# Review of antibody Fv mutants against an HxsD-like protein

The target was an HxsD-like protein, or possibly one domain of it, from unclassified Butyrivibrio.

Target sequence: MNNSVALTKKFYDKSSILAAIAAYKGFANIKMDENHEYYICTVVSSKPDPQLVLKEFSNYVLGLMNL

Starting Fv, numbered sequentially along each chain: VH: QVQLVQSGAEVKKPGASVKVSCKASGYNVNYGYLHWVRQAPGQRLEWMGDIFFRFNYAGYNQKFKGRVTITRDTSASTAYMELSSLRSEDTAVYYCAREFPFRVDSWGQGTLVTVSS VL: DIVMTQSPLSLPVTPGEPASISCRSRQSLDDELGLITFAWYLQKPGQSPQLLIYKVSDRFSGVPDRFSGSGSGTDFTLKISRVEAEDVGVYYCFQLLDASSTFGGGTKLEIK

In silico complex, binder last:
């Protein structure tokens, strides 16, 4: 149903999200939209369970930011 | 400094399997991909497949599907490429290479695999 | 798989003169998010490949500024403004799109 996650612009940067989208392309197609407060990332398609992908994706983005 | 150190040269008979290891250091293997690329004598570079350590997701060149298995041991920061049902045309130098961010920028020293009767 | 075709296959060059290598893909490598992964590698005799240019035009650390990359869509070019003896080897283009990566066939640069 909801294959999207909202990542607050307060904590997440766009370049890390784009890097994560690129890294995930091998097994998931993830789109990014945004509004004034959030980046909205949607799993359009994925080989693994989309909810697992979204959870791991959010953590991966956070990990990239801490590198 | 990123370093990729591969296992030593192998000599195999047709029909056997070979498993090449690639130990990474100097970065967190959970970010980005590790690629396997081979080069037969006098031939072009040929991409075989890759692995995303964090998700344990391997992707393969269809040419090799069914004969290549790419695995990892995250605690050892090591990837493995196993090629089965070896033939003489599989004689090549096998490389691992690290991708991050958006580029493949570090290569192992290569592992010569010779397949001969 | 995206077929990558390089030309020329062999490129004899007089030292000090420019060189140009072309790579053409069967389909566009443009990316909606601008995350293009097109790269150029040099493999010197007896060595592992080394990265020269990534993201079409970005020089990798330590690569001399006589190397430049350009292109978009299906057509990409590597230029060497003045070839030096240390530039000999085989040049490969490479793309990293989706779960399928491919190399071009290679261009052997030689001193004539």
């Amino acid at each position: 149903m909801n294959n999207s996650v909202a990542l607050t612009k307060k904590f997440y940067d766009k370049s890390s999200i784009l890097a994560a989208i690129a890294a995930y392309k091998g097994f998931a197609n993830i789109k990014m939209d945004e509004n004034h407060e959030y980046y909205i990332c949607t799993v359009v398609s994925s080989k693994p369970d989309p909810q697992l992908v979204l959870k791991e994706f959010s953590n991966y983005v956070l990990g990239l930011m801490n590198l | 400094q990123v370093q990729l150190v591969q296992s030593g040269a192998e000599v195999k008979k047709p029909g056997a399997s070979v498993k090449v290891s690639c130990k990474a250091s100097g970065y967190n293997v959970n970010y980005g991909y590790l690629h396997w690329v081979r080069q037969a004598p006098g031939q072009r570079l040929e991409w075989m497949g890759d692995i995303f350590f964090r998700f344990n997701y391997a992707g393969y060149n269809q040419k090799f599907k069914g004969r290549v298995t790419i695995t990892r041991d995250t605690s050892a920061s090591t990837a493995y490429m196993e090629l089965s049902s070896l033939r003489s045309e599989d004689t090549a130098v096998y490389y691992c290479a690290r991708e991050f961010p958006f580029r493949v920028d570090s290569w192992g020293q290569g592992t010569l695999v010779t397949v001969s009767s | 798989d995206i077929v990558m075709t390089q030309s020329p296959l062999s490129l004899p060059v007089t030292p000090g003169e420019p060189a140009s290598i072309s790579c053409r893909s069967r389909q566009s490598l443009d990316d909606e998010l601008g995350l293009i992964t097109f790269a150029w590698y040099l493999q010197k005799p007896g060595q592992s490949p080394q990265l020269l240019i990534y993201k079409v035009s970005d020089r990798f650390s330590g690569v001399p500024d006589r190397f430049s990359g350009s292109g978009s869509g299906t057509d990409f070019t590597l230029k060497i403004s003045r070839v030096e003896a240390e530039d000999v080897g085989v040049y490969y283009c490479f793309q990293l799109l989706d779960a399928s990566s491919t190399f071009g066939g290679g261009t052997k640069l030689e001193i004539k």

All structures and binding effects described here were computed, and none was measured in a laboratory.

## 1. Heavy-chain Tyr33 and Phe55

Threonine in place of heavy-chain Tyr33, with tyrosine in place of Phe55, strengthened predicted binding. Thr33 gave up the old hydrogen bond to the backbone of target Ala23 and only grazed that residue. Phe55 had lain against target Phe27, Leu52, Val53 and Glu56, whereas Tyr55 packed against Phe27 and Tyr24 and hydrogen-bonded to the latter. That new contact may have offset the losses, though neither replacement was tested alone. This mutant became the parent.

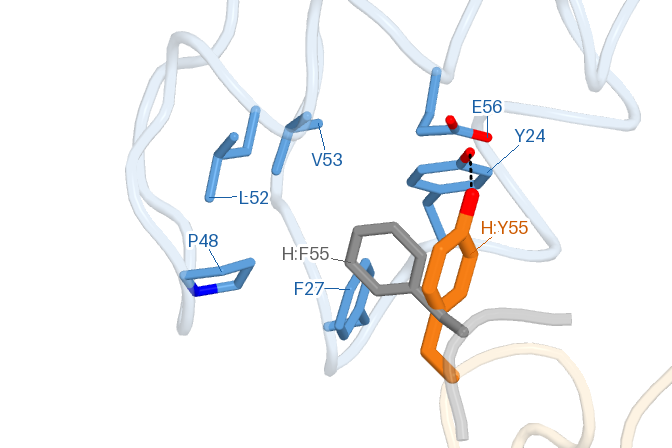
Tyrosine in place of heavy-chain Phe55 near target Tyr24, Phe27 and Glu56, with the old side chain gray, the new one orange and target residues blue. Here and below, any dashes link polar atoms that lie close in one sampled model; the text follows the consensus of the predictions, so the two can differ.

## 2. Heavy-chain Thr33, Phe52 and Arg54; light-chain Leu35

Given serines in place of heavy-chain Thr33 and Phe52, tryptophan in place of Arg54 and phenylalanine in place of light-chain Leu35, the mutant was expected to fall far short of the parent. It could not be placed reliably on the target. Phe52 had covered target Ala23, Tyr24, Phe27 and Tyr60, a surface too broad for serine, and Arg54 had formed a salt bridge with target Glu56. Either loss could have mattered, as could added bulk where Leu35 had met target Leu18 and Ile21.

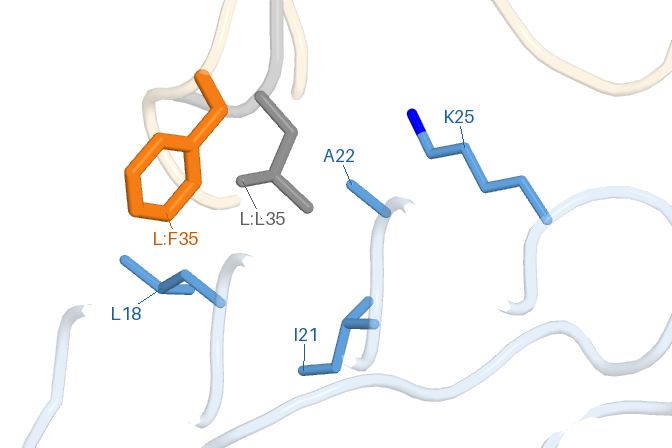
Phenylalanine in place of light-chain Leu35, overlaid on the parent's pose beside target Leu18, Ile21 and Ala22.

## 3. Light-chain Leu33 and Thr37

Per the model, valine in place of light-chain Leu33 and leucine in place of Thr37 probably left affinity about the same. Leu33 had reached target Leu18, Ile21, Lys31 and Met32, while the shorter valine kept only Leu18. Leu37 brushed target Ala22, and light-chain Leu35 lost its packing. This CDR-L1 loop apparently tolerated looser contact, and the parent was kept.

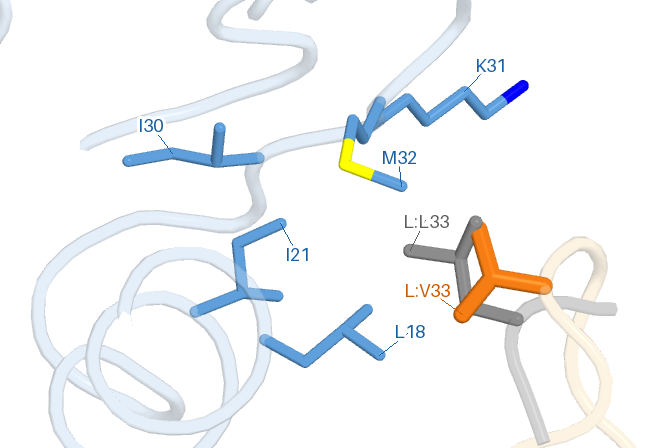
Valine in place of light-chain Leu33, with target Leu18, Ile21, Lys31 and Met32.

## 4. Heavy-chain Asn30 and Arg54

Serines in place of heavy-chain Asn30 and Arg54 were predicted to be strongly detrimental, and no dependable pose emerged. Asn30 had only skimmed target Tyr60, but Arg54 had packed against that ring while pairing with target Glu56. Serine has neither the reach nor the charge for this, making position 54 the likelier cause.

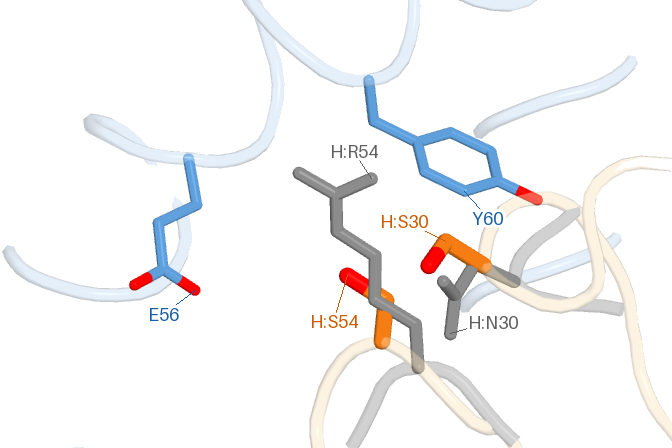
Serines in place of heavy-chain Arg54 and Asn30, near target Glu56 and Tyr60.

## 5. Heavy-chain Tyr31 and Pro101

Isoleucine in place of heavy-chain Tyr31, with asparagine in place of Pro101, greatly weakened modelled binding and left the pose uncertain. Tyr31 had spread across target Tyr60, Gly63, Leu64 and Leu67. Glycine leaves a flat spot on a helix, which plausibly suited a ring better than branched isoleucine. Removing Pro101, which had rested on target Ala19, may also have contributed.

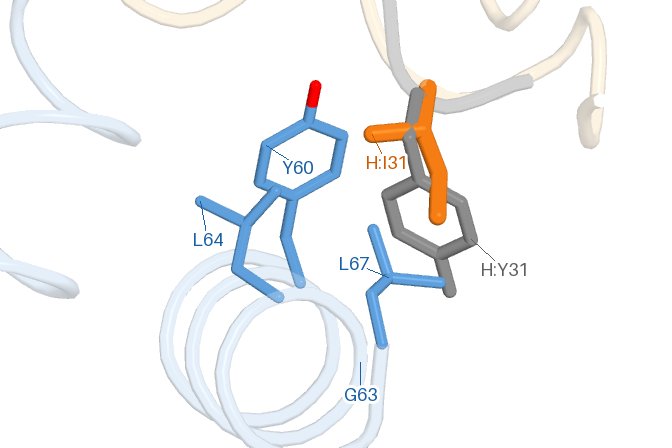
Isoleucine in place of heavy-chain Tyr31, overlaid on the parent's pose against target Tyr60, Gly63, Leu64 and Leu67.

## 6. Heavy-chain Tyr31, Phe52, Arg54 and Tyr57

With lysine in place of heavy-chain Tyr31, tyrosine in place of Phe52 and leucines in place of Arg54 and Tyr57, predicted binding went down sharply. No trustworthy complex was obtained. Positions 31 and 52 gained polar groups where they had met largely hydrophobic surface, and position 54 lost its charge. Tyr57 had hydrogen-bonded to the backbone of target Gly26 and packed against Gly26, Phe27 and Lys47, a combination leucine's side chain could not supply. The effects could not be separated.

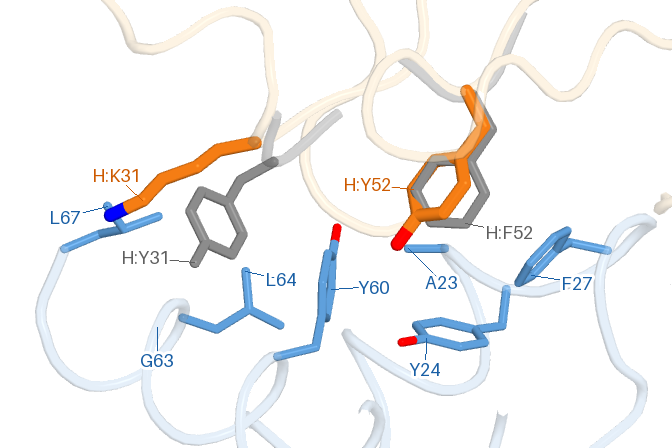
Tyrosine in place of heavy-chain Phe52 and lysine in place of Tyr31, overlaid on the parent's pose near target Tyr24, Phe27, Tyr60 and Leu64.

## 7. Heavy-chain Tyr55 and Pro101

Valine in place of heavy-chain Tyr55, with lysine in place of Pro101, greatly strengthened computed binding. Val55 still packed against target Tyr24 and Phe27, so neither the ring nor its hydrogen bond appeared essential. Where Pro101 had touched target Ala19, Lys101 lay against target Leu64 and hydrogen-bonded to its backbone. Lysine suits such a role, with a hydrocarbon stem for packing and an amine for an exposed carbonyl near a helix end.

The gain belonged to the pair, and came despite lost contacts elsewhere, including the hydrogen bond from heavy-chain Tyr57 to target Gly26. This mutant became the parent.

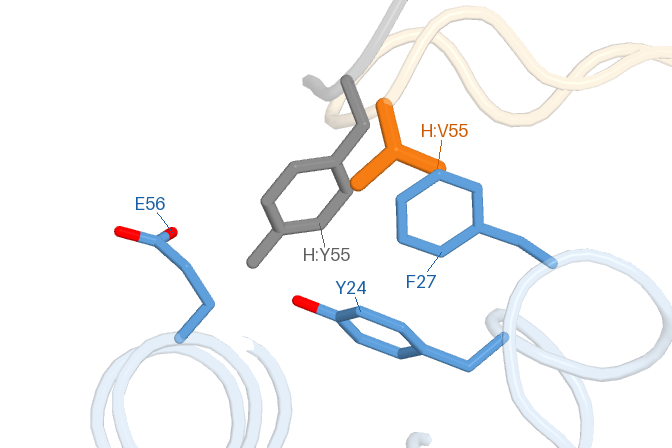
Valine in place of heavy-chain Tyr55, beside target Tyr24, Phe27 and Glu56.

## 8. Heavy-chain Gly32 and Arg54

Given alanine in place of heavy-chain Gly32 and proline in place of Arg54, the mutant was expected to bind far less well than the parent. Its position on the target was unresolved. The Gly32 backbone had hydrogen-bonded to target Tyr60, a close approach that even a methyl group might disturb. Proline removed the arginine's contacts with target Glu56 and Tyr60 and may also have distorted CDR-H2.

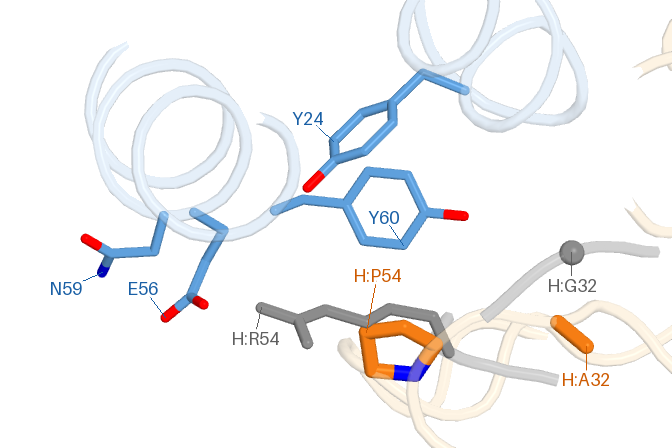
Proline in place of heavy-chain Arg54 and alanine in place of Gly32, near target Glu56 and Tyr60.

## 9. Heavy-chain Gly32 and Phe102

Leucine in place of heavy-chain Gly32 and tyrosine in place of Phe102 probably lowered affinity, according to the model. Leu32 lost the backbone hydrogen bond to target Tyr60 and made no lasting contact. Tyr102 kept target Leu18 and Ala19, trading Ala22 for a hydrogen bond to the backbone of target Ser15. Heavy-chain Phe100 also lost its packing on target Leu64, and Lys101 its hydrogen bond there. The new polar contact apparently did not make up for these losses.

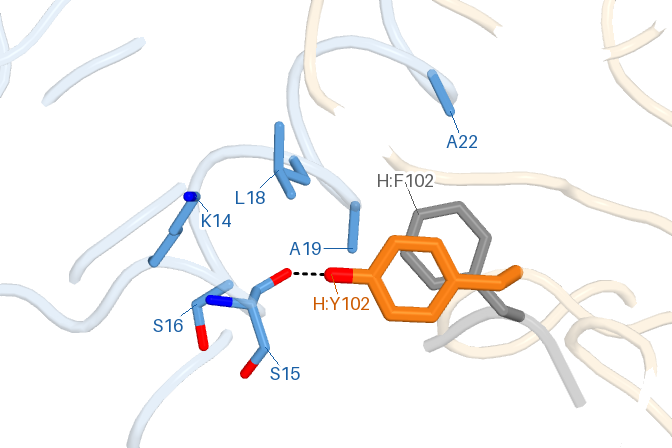
Tyrosine in place of heavy-chain Phe102, with target Ser15, Leu18, Ala19 and Ala22.

## 10. Heavy-chain Tyr31 and Lys101

Tryptophan in place of heavy-chain Tyr31, with tyrosine in place of Lys101, was judged highly detrimental to predicted binding. The model settled on no credible pose. Both original residues had packed against target Leu64, so bulkier rings may have crowded that spot while removing the lysine's hydrogen bond. Aromatic character at position 31 was not enough to preserve this mutant's fit.

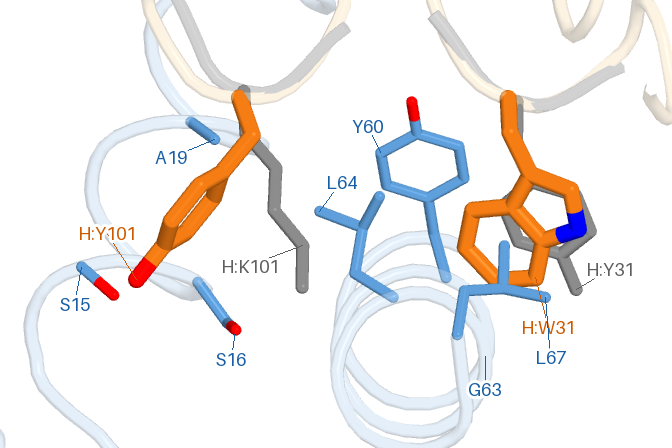
Tryptophan in place of heavy-chain Tyr31 and tyrosine in place of Lys101, overlaid on the parent's pose near target Ala19, Tyr60 and Leu64.

## 11. Heavy-chain Phe52, Arg54 and Tyr57; light-chain Leu35

Isoleucine in place of heavy-chain Phe52, glycine in place of Arg54, threonine in place of Tyr57 and phenylalanine in place of light-chain Leu35 severely weakened predicted binding. The arrangement of the complex was again unclear. CDR-H2 had shed large side chains spanning the target from Gly26 and Lys47 to Tyr60, which probably left too little contact. Any effect of the ring at position 35, where leucine had touched target Leu18, was masked.

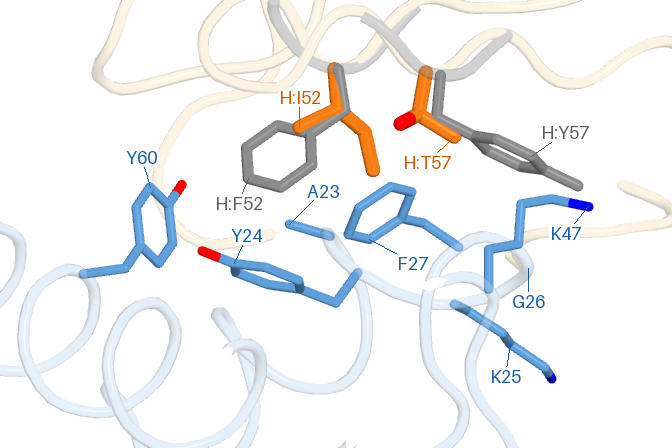
Isoleucine in place of heavy-chain Phe52 and threonine in place of Tyr57, overlaid on the parent's pose near target Tyr24, Phe27, Lys47 and Tyr60.

## 12. Heavy-chain Asn30 and Arg103; light-chain Leu33 and Ile36

With lysines in place of heavy-chain Asn30 and Arg103, phenylalanine in place of light-chain Leu33 and leucine in place of Ile36, modelled binding went up. Neither lysine changed its position's contacts. In the light chain, Leu33 had met target Leu18 and Met32, whereas Phe33 covered Leu18, Ile21 and Ala22, a hydrophobic helix face suited to a broad ring. Leu36 took over from Leu35 against target Leu18. Light-chain Glu32 gained packing there too, along with a salt bridge to target Lys14, and light-chain Asp98 came against target Lys25.

This light-chain repacking was the likeliest source of the gain. Heavy-chain Arg54 meanwhile lost its salt bridge to target Glu56, suggesting that the pairing was dispensable here. This mutant became the parent.

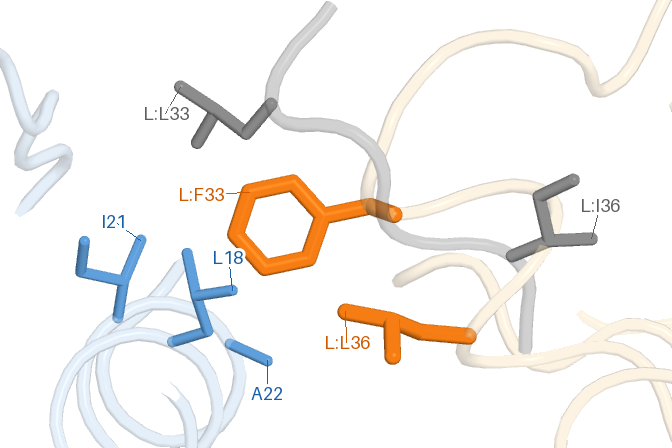
Phenylalanine in place of light-chain Leu33 and leucine in place of Ile36, with the parent overlaid on the mutant's pose beside target Leu18, Ile21 and Ala22.

## 13. Light-chain Thr37 and Leu97

Glycine in place of light-chain Thr37, with serine in place of Leu97, left predicted binding essentially as it was. Neither position held a steady target contact before or after, so trimming them presumably cost little. The parent was retained.

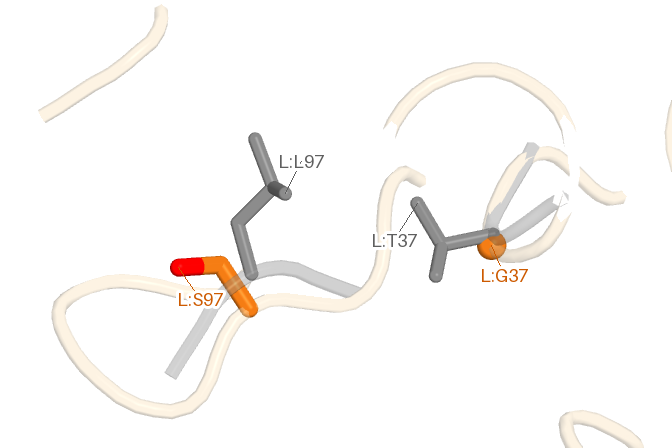
Glycine in place of light-chain Thr37 and serine in place of Leu97, with no target residue near enough to show.

## 14. Heavy-chain Phe52 and Phe102

Given aspartate in place of heavy-chain Phe52 and leucine in place of Phe102, the mutant was expected to trail the parent by a wide margin. It yielded no reliable pose. Aspartate brought a charge to the position that had packed against target Ala23, Tyr24 and Tyr60, where burial would probably be costly. Leucine may also have covered target Leu18, Ala19 and Ala22 less fully than the ring had.

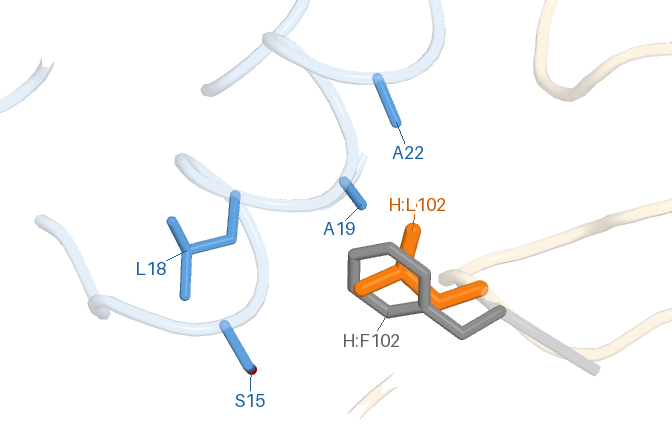
Leucine in place of heavy-chain Phe102, near target Leu18, Ala19 and Ala22.

## 15. Light-chain Phe60 and Leu97

Per the model, alanine in place of light-chain Phe60 and serine in place of Leu97 probably did not alter affinity. Neither the old nor the new residues engaged the target consistently, which fitted the flat result. The parent was unchanged.

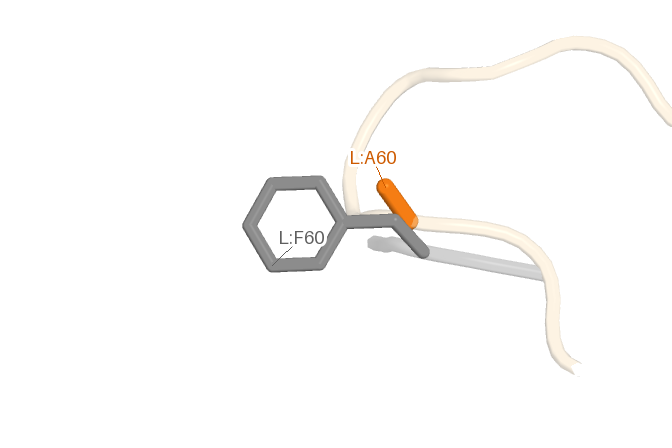
Alanine in place of light-chain Phe60, with no target residue near enough to show.

## The best design and what the target wanted

Mutant 12 was the best overall, with a confidently modelled interface and far better predicted binding than the start. It carried heavy-chain Lys30, Thr33, Val55, Lys101 and Lys103, and light-chain Phe33 and Leu36.

Final sequence: VH: QVQLVQSGAEVKKPGASVKVSCKASGYNVKYGTLHWVRQAPGQRLEWMGDIFFRVNYAGYNQKFKGRVTITRDTSASTAYMELSSLRSEDTAVYYCAREFKFKVDSWGQGTLVTVSS VL: DIVMTQSPLSLPVTPGEPASISCRSRQSLDDEFGLLTFAWYLQKPGQSPQLLIYKVSDRFSGVPDRFSGSGSGTDFTLKISRVEAEDVGVYYCFQLLDASSTFGGGTKLEIK

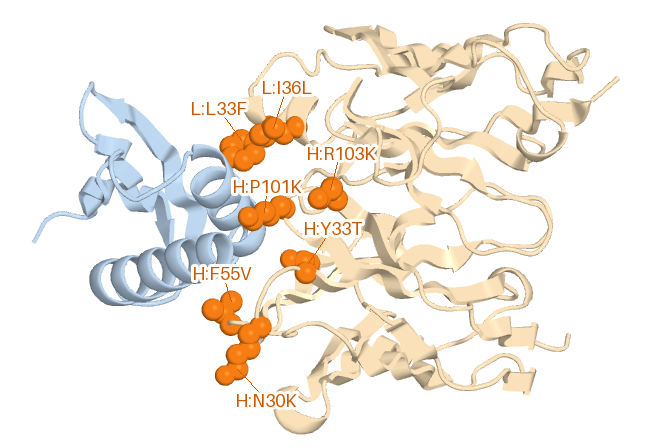
The whole final complex, with the target pale blue, the binder pale orange and side chains that differ from the start as orange spheres.

Around target Tyr60, Gly63, Leu64 and Leu67, the predictions favored heavy-chain Tyr31 and Phe100 for flat packing, Gly32 for a close backbone hydrogen bond, and Lys101 for reaching the Leu64 backbone. In CDR-H2, they favored Phe52 against target Ala23, Tyr24 and Tyr60, the long Arg54 against Tyr60, and compact Val55 with aromatic Tyr57 against target Phe27. The hydrophobic face at target Leu18, Ala19, Ile21 and Ala22 suited heavy-chain Phe102 and light-chain Phe33 and Leu36, with acidic light-chain Glu32 and Asp98 beside target Lys14 and Lys25.

The predictions argued against shrinking the main aromatic contacts, adding polarity at heavy-chain position 52 or adding bulk at heavy-chain position 32. Every mutant that replaced heavy-chain Tyr31, Gly32, Phe52, Arg54, Tyr57 or Phe102 fared worse, although each carried other replacements too. Light-chain positions 37, 60 and 97 tolerated change without predicted benefit.